# Side-chain replacements in a minibinder against a bacterial transporter

The target was a bacterial transporter, possibly a single domain of it.

Target sequence: MADDIASDGNEDELEVTVNINTADAETLASVLDGVGLSRAHAIVTYREDHGLFYSAEELSAVRGVGITTVQKNVSKIVTE

Starting binder: SILDTFAFVEEVGERDPEAGVELAKEAKAIFAADPGLSLGQKLSAARIAERIIDELRETLAEQASSGGNQ

Co-folded model of the target and the binder:
Amino acid sequence: MADDIASDGNEDELEVTVNINTADAETLASVLDGVGLSRAHAIVTYREDHGLFYSAEELSAVRGVGITTVQKNVSKIVTE
Amino acid sequence: SILDTFAFVEEVGERDPEAGVELAKEAKAIFAADPGLSLGQKLSAARIAERIIDELRETLAEQASSGGNQ
Repeated sequence: MADDIASDGNEDELEVTVNINTADAETLASVLDGVGLSRAHAIVTYREDHGLFYSAEELSAVRGVGITTVQKNVSKIVTE
Repeated sequence: SILDTFAFVEEVGERDPEAGVELAKEAKAIFAADPGLSLGQKLSAARIAERIIDELRETLAEQASSGGNQ
């Protein structure tokens, strides 16, 4: 009789990260605050056109992804 | 930092798009010449600057087409 503590997985103090070079648009929109699905598709399109992101900062080169949006998500972003 | 610098550039461009374009070009050149930045960081800065310049030039083009009356 195991009492599984069914955590919802995403606790308030845990920080979910997303690889901006591999994640699909749905995952990007789920993890990145202030990034909706249309901006997430723009991120995917950008990396298809320009090659992989070299840094989290480069997300702000995507049209429609503002610098403040990237700043508040910097701790959630990995590139490898 | 790259993001802090370009946040300031965008703030300037909101009030004065021509000044914003020139400042973005200067920031790009400064980062390109910074020996403390990796090649990837320099490329990132260049791409951020290009996005900002493109957006500000669109604003300038729209203002010129409308006769500056908004």

All structures and outcomes described here were computational predictions and were not tested by experiment.

## Helix 1 and the contact face of helix 3

The p.Leu3Asp/p.Glu10Arg/p.Ser44Asn/p.Arg47His variant showed far poorer predicted binding than the starting binder, which remained the working design. Originally, binder Leu3 lay against target Glu57, Ile67 and Gln71, and binder Glu10 against Ile67. On helix 3, Ser44 hydrogen-bonded to target Ser55, while Arg47 bound the target's His50 backbone and Glu58 carboxylate. The variant could not be placed reliably. An aspartate beside an acidic target residue and the loss of arginine's charge were both plausible causes.

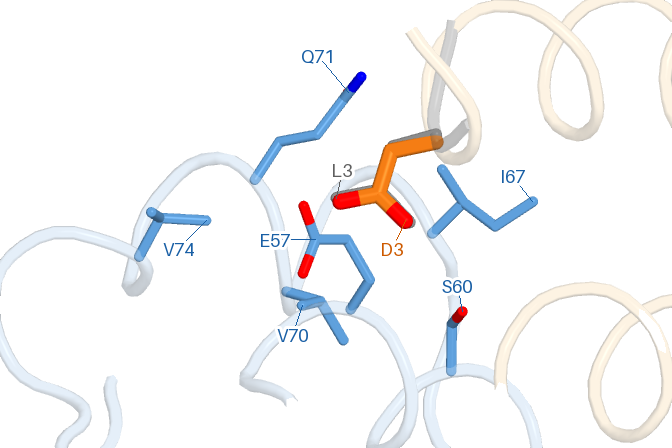
The p.Leu3Asp replacement on the earlier pose, with the old side chain gray, the new one orange, and target residues including Glu57, Ile67 and Gln71 blue. Only one of the repeated predictions is pictured each time, with dashes for its possible hydrogen bonds; the text goes by what most predictions agree on, which may be fewer bonds.

If p.Leu3Val/p.Asp4Asn was introduced instead, binding was predicted to weaken greatly, and the pair was discarded. Although both replacements were conservative, no dependable complex emerged. Valine may have been too short to fill the site of Leu3, and asparagine may have supported the hydrogen bond to target Gln71 less well than Asp4 had.

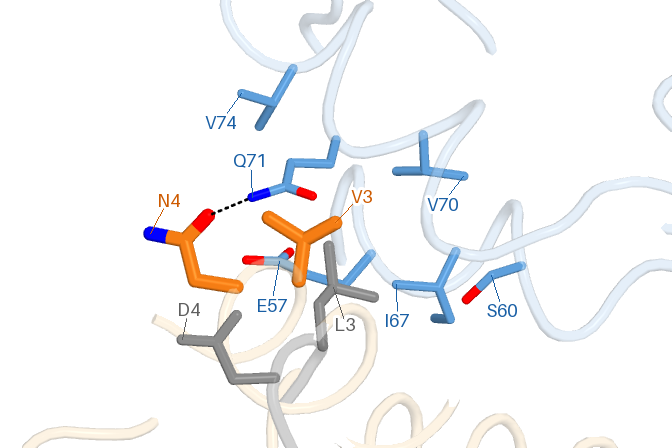
The p.Leu3Val/p.Asp4Asn replacements near target Glu57, Ile67 and Gln71.

In the third step, p.Ala7Lys/p.Glu10Asp/p.Gln41Leu/p.Leu43Arg seemed to enhance predicted affinity, and all four entered the working design. Binder Arg43 kept leucine's packing against target Tyr54 and added a hydrogen bond to it, as a long chain with a polar tip can. Binder Leu41 grazed target Ser55 and Glu57, and binder Ile2 settled against Glu57. In helix 1, Lys7 made only light contact and the shorter Asp10 loosened its contact with target Ile67. No single replacement could be credited.

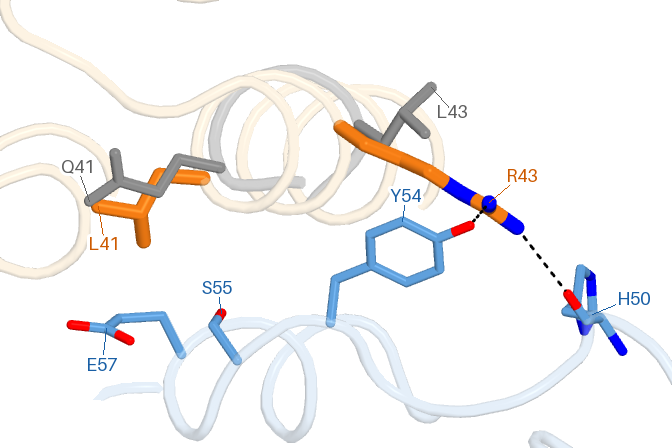
The p.Gln41Leu/p.Leu43Arg replacements with target His50, Tyr54, Ser55 and Glu57.

Once p.Lys7Pro/p.Leu41Tyr/p.Arg47Tyr was introduced, the modelled interaction weakened sharply, and the set was rejected. With the binding mode uncertain, the causes could only be inferred. Proline probably disturbed helix 1, and tyrosine could not reproduce the salt bridge between binder Arg47 and target Glu58.

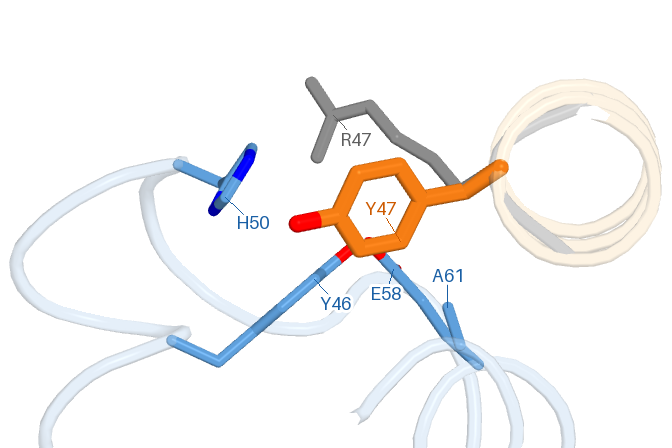
The p.Arg47Tyr replacement on the earlier pose, with target Tyr46, His50, Glu58 and Ala61.

## The flanks at target Tyr54 and Arg63

In the p.Asp4Gly/p.Gly40Arg/p.Glu58Gln variant, the predicted association was much weaker than in the working design, which was retained. Binder Arg40 gained hydrogen bonds to target Thr79 and the Tyr54 backbone. However, binder Gly4 lost the hydrogen bond to target Gln71, and neither Gln58 nor Glu55 of the binder kept a salt bridge with target Arg63, although Gln58 still hydrogen-bonded to it. Binder Arg51 also released the target Ser60 backbone. These losses apparently outweighed the gains.

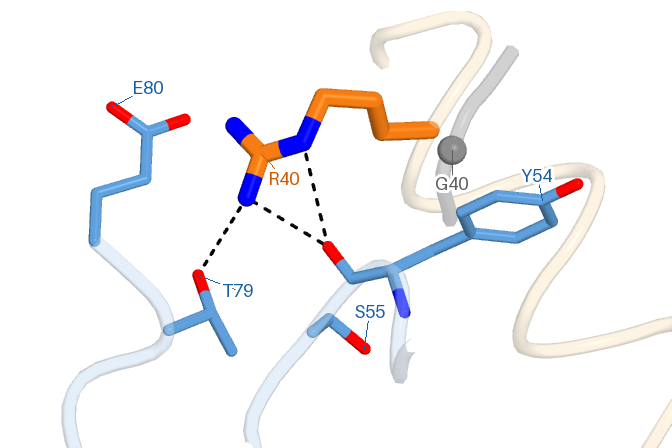
The p.Gly40Arg replacement with target Tyr54, Ser55, Thr79 and Glu80.

As for p.Leu41Arg/p.Glu55Leu, computed binding suffered heavily, and neither replacement was kept. Binder Arg41 formed a salt bridge with target Glu57, but Leu55 gave up the one with target Arg63 and scarcely reached that residue. Binder Arg43 lost its hydrogen bond, and Ile48 and Arg51 lost packing, suggesting that the new ion pair did not compensate for a less well seated helix.

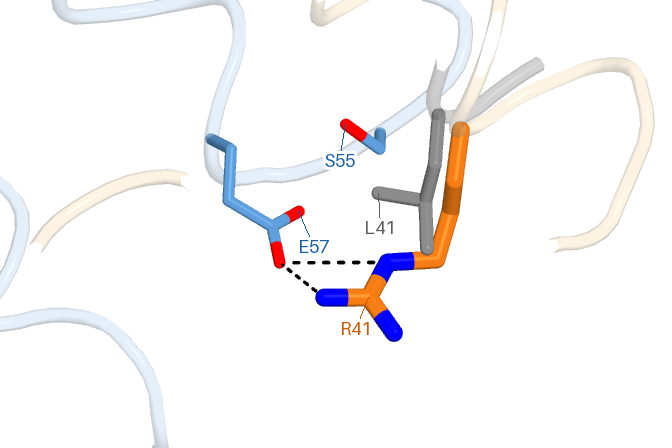
The p.Leu41Arg replacement beside target Ser55 and Glu57.

The p.Lys7Ala/p.Glu55Asp variant showed poorer predicted binding and was set aside. Binder Asp55 preserved the salt bridge with target Arg63 but not the packing, while Ala7 no longer brushed target Thr68 and Gln71. Both side chains had become shorter, so reach may have mattered at either position.

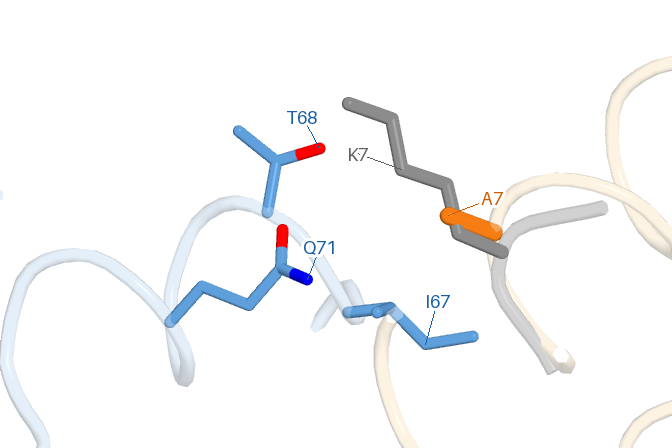
The p.Lys7Ala replacement with target Ile67, Thr68 and Gln71.

## The rim and outer surface of the binder

When p.Ile30Arg/p.Ala33Arg/p.Gly40Ser was introduced, binding was predicted to improve, and this became the working design. Binder Ser40 rested against target Tyr54, which glycine had only grazed. Binder Arg47 now also lay against Tyr54, and Ser44 gained a hydrogen bond to target Glu58. The new helix 2 arginines made no sustained contact, but their charge may have suited the acidic target, so serine could not take sole credit.

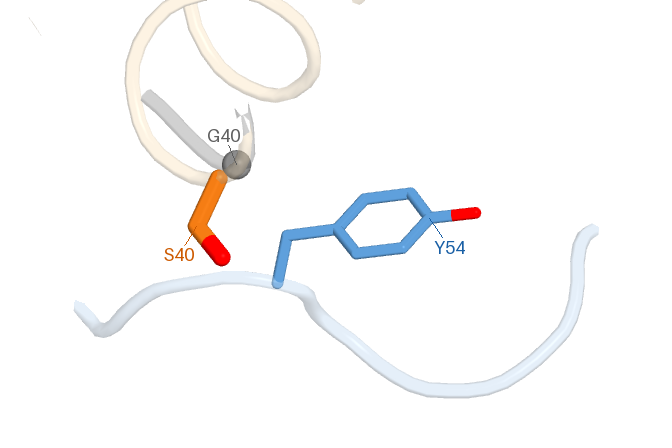
The p.Gly40Ser replacement beside target Tyr54.

Next, p.Leu56Asn/p.Gly67Leu appeared to raise predicted affinity, and both were carried forward. Neither binder position engaged the target steadily before or after, and the only contact change was that binder Leu3 stopped packing against target Val70. The contacts did not explain the gain.

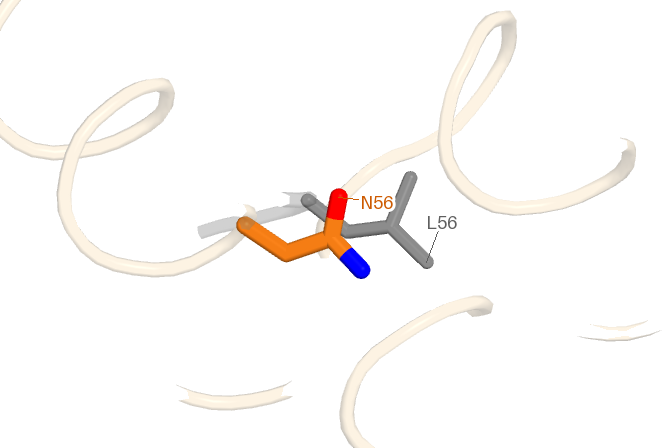
The p.Leu56Asn replacement, with no target residue near enough to draw.

Once p.Arg15Ile/p.Ala19Arg/p.Gln63Ile was introduced, the modelled interaction persisted essentially unaltered, and the working design stood. All three binder positions lay away from the interface, which probably explained their tolerance. Binder Leu3 regained contact with target Val70 without evident benefit.

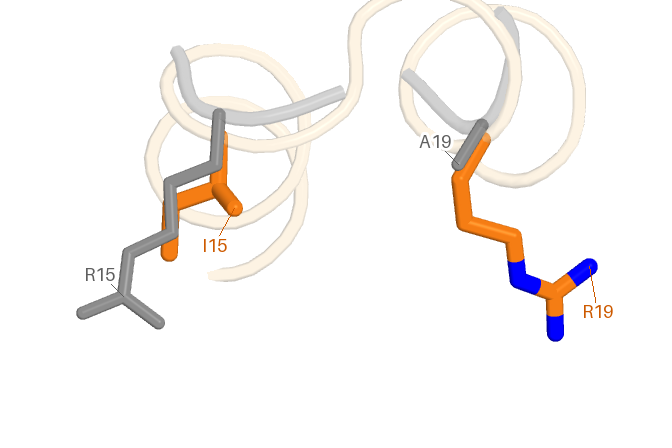
The p.Arg15Ile/p.Ala19Arg replacements, with no target residue in range.

## The helix 3 arginines and binder Leu3

In the p.Ser40Asn/p.Arg47Ser/p.Arg51Met/p.Asp54Asn variant, predicted binding was far weaker than in the working design, and the set was dropped. Binder Arg47 had hydrogen-bonded to the backbone of target His50 and Leu52 and paired with target Glu58. Binder Arg51 had bound the target Ser60 backbone while lying across Ala61 and Arg63. Serine lacked the reach and methionine the hydrogen-bond donors for these roles, which may explain why no credible complex was found.

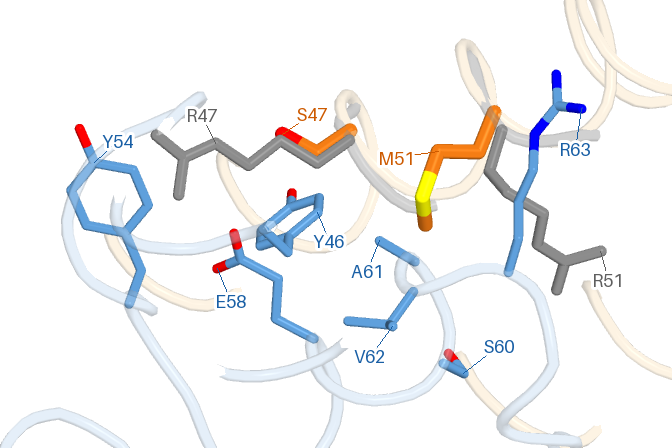
The p.Arg47Ser/p.Arg51Met replacements on the earlier pose, near target Tyr54, Glu58, Ser60 and Arg63.

With p.Leu3Tyr/p.Ser44His/p.Arg47His/p.Glu55Tyr, computed binding suffered severely, and nothing was adopted. The binder's position could not be resolved. Rigid rings had replaced side chains on both contacting helices, including the small Ser44, which had hydrogen-bonded to target Ser55 and Glu58. Crowding and lost polar contacts were both possible.

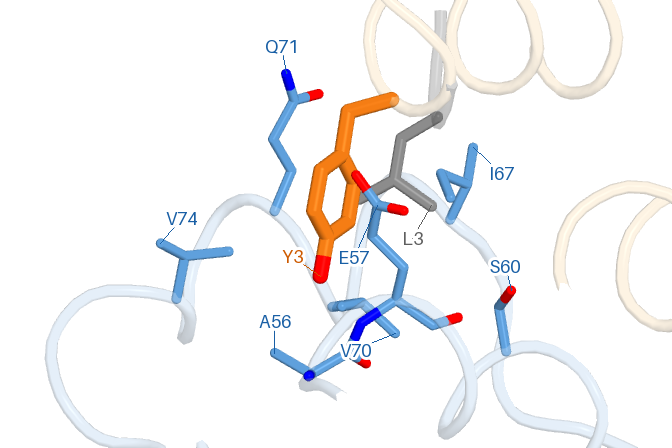
The p.Leu3Tyr replacement among target Glu57, Ile67, Val70 and Gln71.

The p.Leu3Tyr/p.Glu55Asp variant showed much poorer predicted binding and was not retained. It too lacked a trustworthy pose, although binder Ser44 and Arg47 were intact. Because Asp55 had allowed a defined complex in the seventh step, suspicion fell mainly on Tyr3, perhaps too bulky for the site between target Glu57, Ile67 and Gln71. Its effect was not isolated, however.

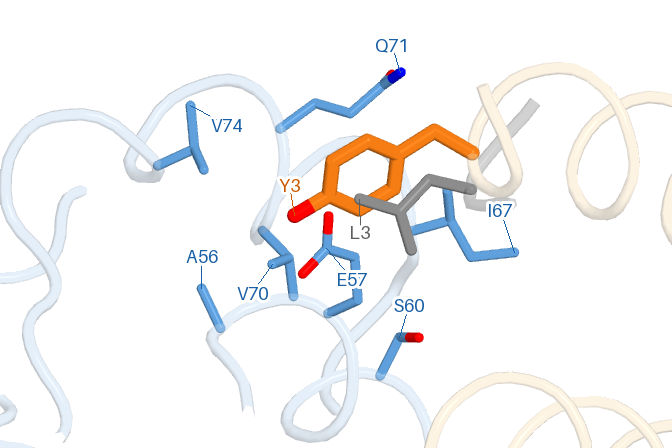
The p.Leu3Tyr replacement near target Ala56, Glu57, Ile67 and Gln71.

## The periphery and the edges of the interface

If p.Thr5Val/p.Glu18Ala/p.Ser65Ala was introduced, binding was expected to stay about the same, so the working design was unchanged. None of these binder residues held a lasting target contact in either form, and their polar groups seemed dispensable. Binder Leu3 again met target Val70 to no clear effect.

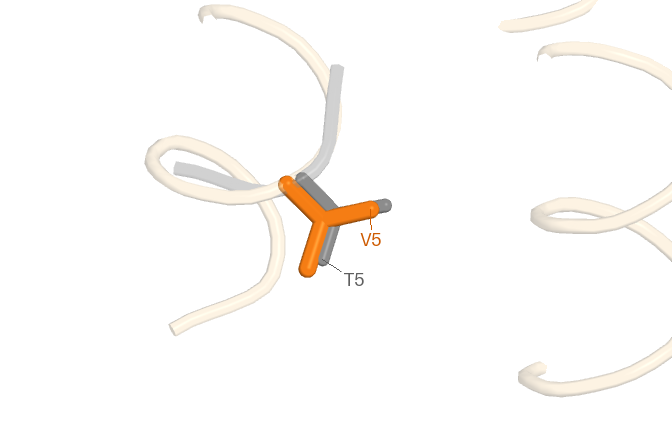
The p.Thr5Val replacement, with no target residue close enough to show.

The combination p.Phe6Ile/p.Leu41Ile/p.Glu55Ala seemed to diminish predicted affinity greatly and was rejected. Binder Ile6 sat more firmly against target Ile67 than phenylalanine had. In contrast, the β-branched Ile41 only skimmed target Glu57, and Ala55 no longer reached target Arg63. Better packing on helix 1 apparently could not offset these losses along helix 3.

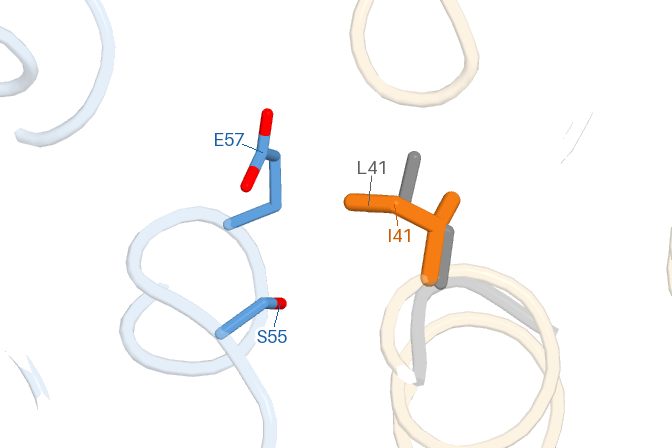
The p.Leu41Ile replacement with target Ser55 and Glu57.

Once p.Leu3Arg/p.Ser40Leu/p.Arg51Val was introduced, the modelled interaction weakened drastically, and the variant was discarded. No reliable arrangement was obtained. Binder Arg3 would have brought a charge against target Ile67, Leu40 added bulk near target Tyr54, and Val51 could not replace arginine's hydrogen bond to target Ser60. Any of these could have contributed.

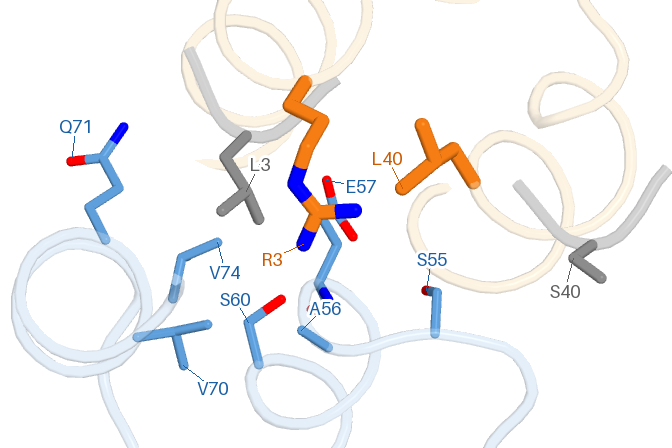
The p.Leu3Arg/p.Ser40Leu replacements on the earlier pose, near target Ser55, Glu57 and Gln71.

In the p.Ser40Ala/p.Leu41Glu/p.Asp54Glu/p.Glu55Asp variant, the computed association was far weaker than in the working design, which stayed in place. Binder Glu54 and Asp55 both formed salt bridges with target Arg63, and Ala40 still lay against target Tyr54. However, binder Glu41 and Ile2 lost their packing against target Glu57, and binder Arg47 lost contacts with target Leu52 and Tyr54. Repulsion between the new Glu41 and target Glu57 was a reasonable inference.

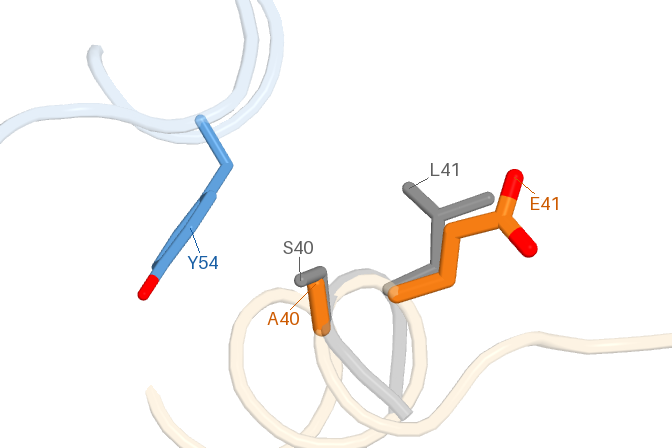
The p.Ser40Ala/p.Leu41Glu replacements with target Tyr54, the earlier binder laid onto the new pose.

In the case of p.Leu3Ile/p.Asp10Glu/p.Arg51Lys/p.Glu55Met, predicted binding suffered greatly, and the set was not kept. Locally, little was lost: binder Ile3 and Met55 preserved their packing, Glu10 leaned on target Ile67, and Lys51 bound the backbone of target Ser60, Val62 and Val65. Yet binder Ile2, Asp4 and Lys7 lost their respective contacts with target Glu57, Gln71 and Ile67. Helix 1 may have shifted, although the contacts only partly explained so large a decline.

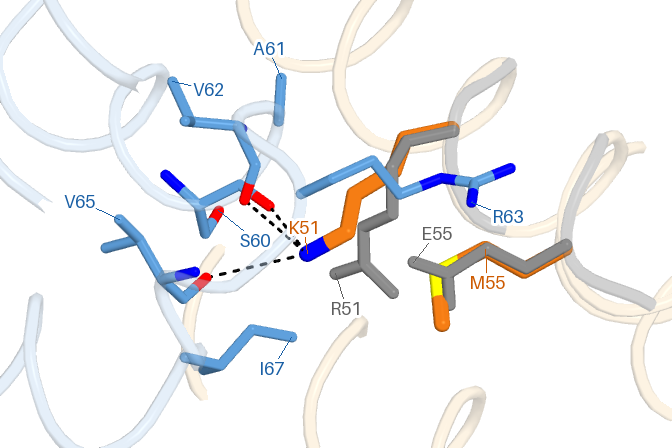
The p.Arg51Lys/p.Glu55Met replacements near target Ser60, Val62, Arg63 and Val65.

## The interface as a whole

The best design was the one reached in the ninth step, and it was predicted to bind far better than the start, through a confidently modelled interface. It carried p.Ala7Lys/p.Glu10Asp/p.Ile30Arg/p.Ala33Arg/p.Gly40Ser/p.Gln41Leu/p.Leu43Arg/p.Leu56Asn/p.Gly67Leu.

Final binder: SILDTFKFVDEVGERDPEAGVELAKEAKARFARDPGLSLSLKRSAARIAERIIDENRETLAEQASSLGNQ

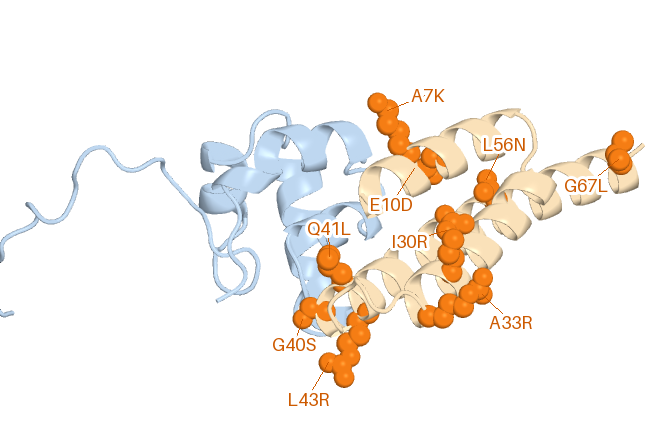
The final complex, with the target pale blue, the binder pale orange and side chains that differ from the start as orange spheres.

Because replacements always came in groups, the preferences of individual positions remained inferences. On binder helix 1, the predictions favored leucine at position 3, fitted between target Glu57, Ile67 and Gln71 and supported by binder Ile2 and Lys7, with aspartate at position 4 to hydrogen-bond to target Gln71.

On helix 3, they favored arginines at 47 and 51, which combined packing with hydrogen bonds to the target backbone, and a small hydroxyl at 44 and hydrophobic Ile48 beside target Glu58. At one flank, binder Ser40 and Arg43 suited target Tyr54, and Leu41 suited target Glu57. At the other, glutamates at binder positions 55 and 58 met target Arg63, through packing and a salt bridge respectively.

The predictions disfavored every variant that altered binder position 3, 4, 44, 47, 51, 55 or 58, even conservatively, as well as those with proline in helix 1 or an acid at position 41. Positions away from the target tolerated change best, and new hydrogen bonds or salt bridges at the edges did not rescue predicted binding when established contacts were lost.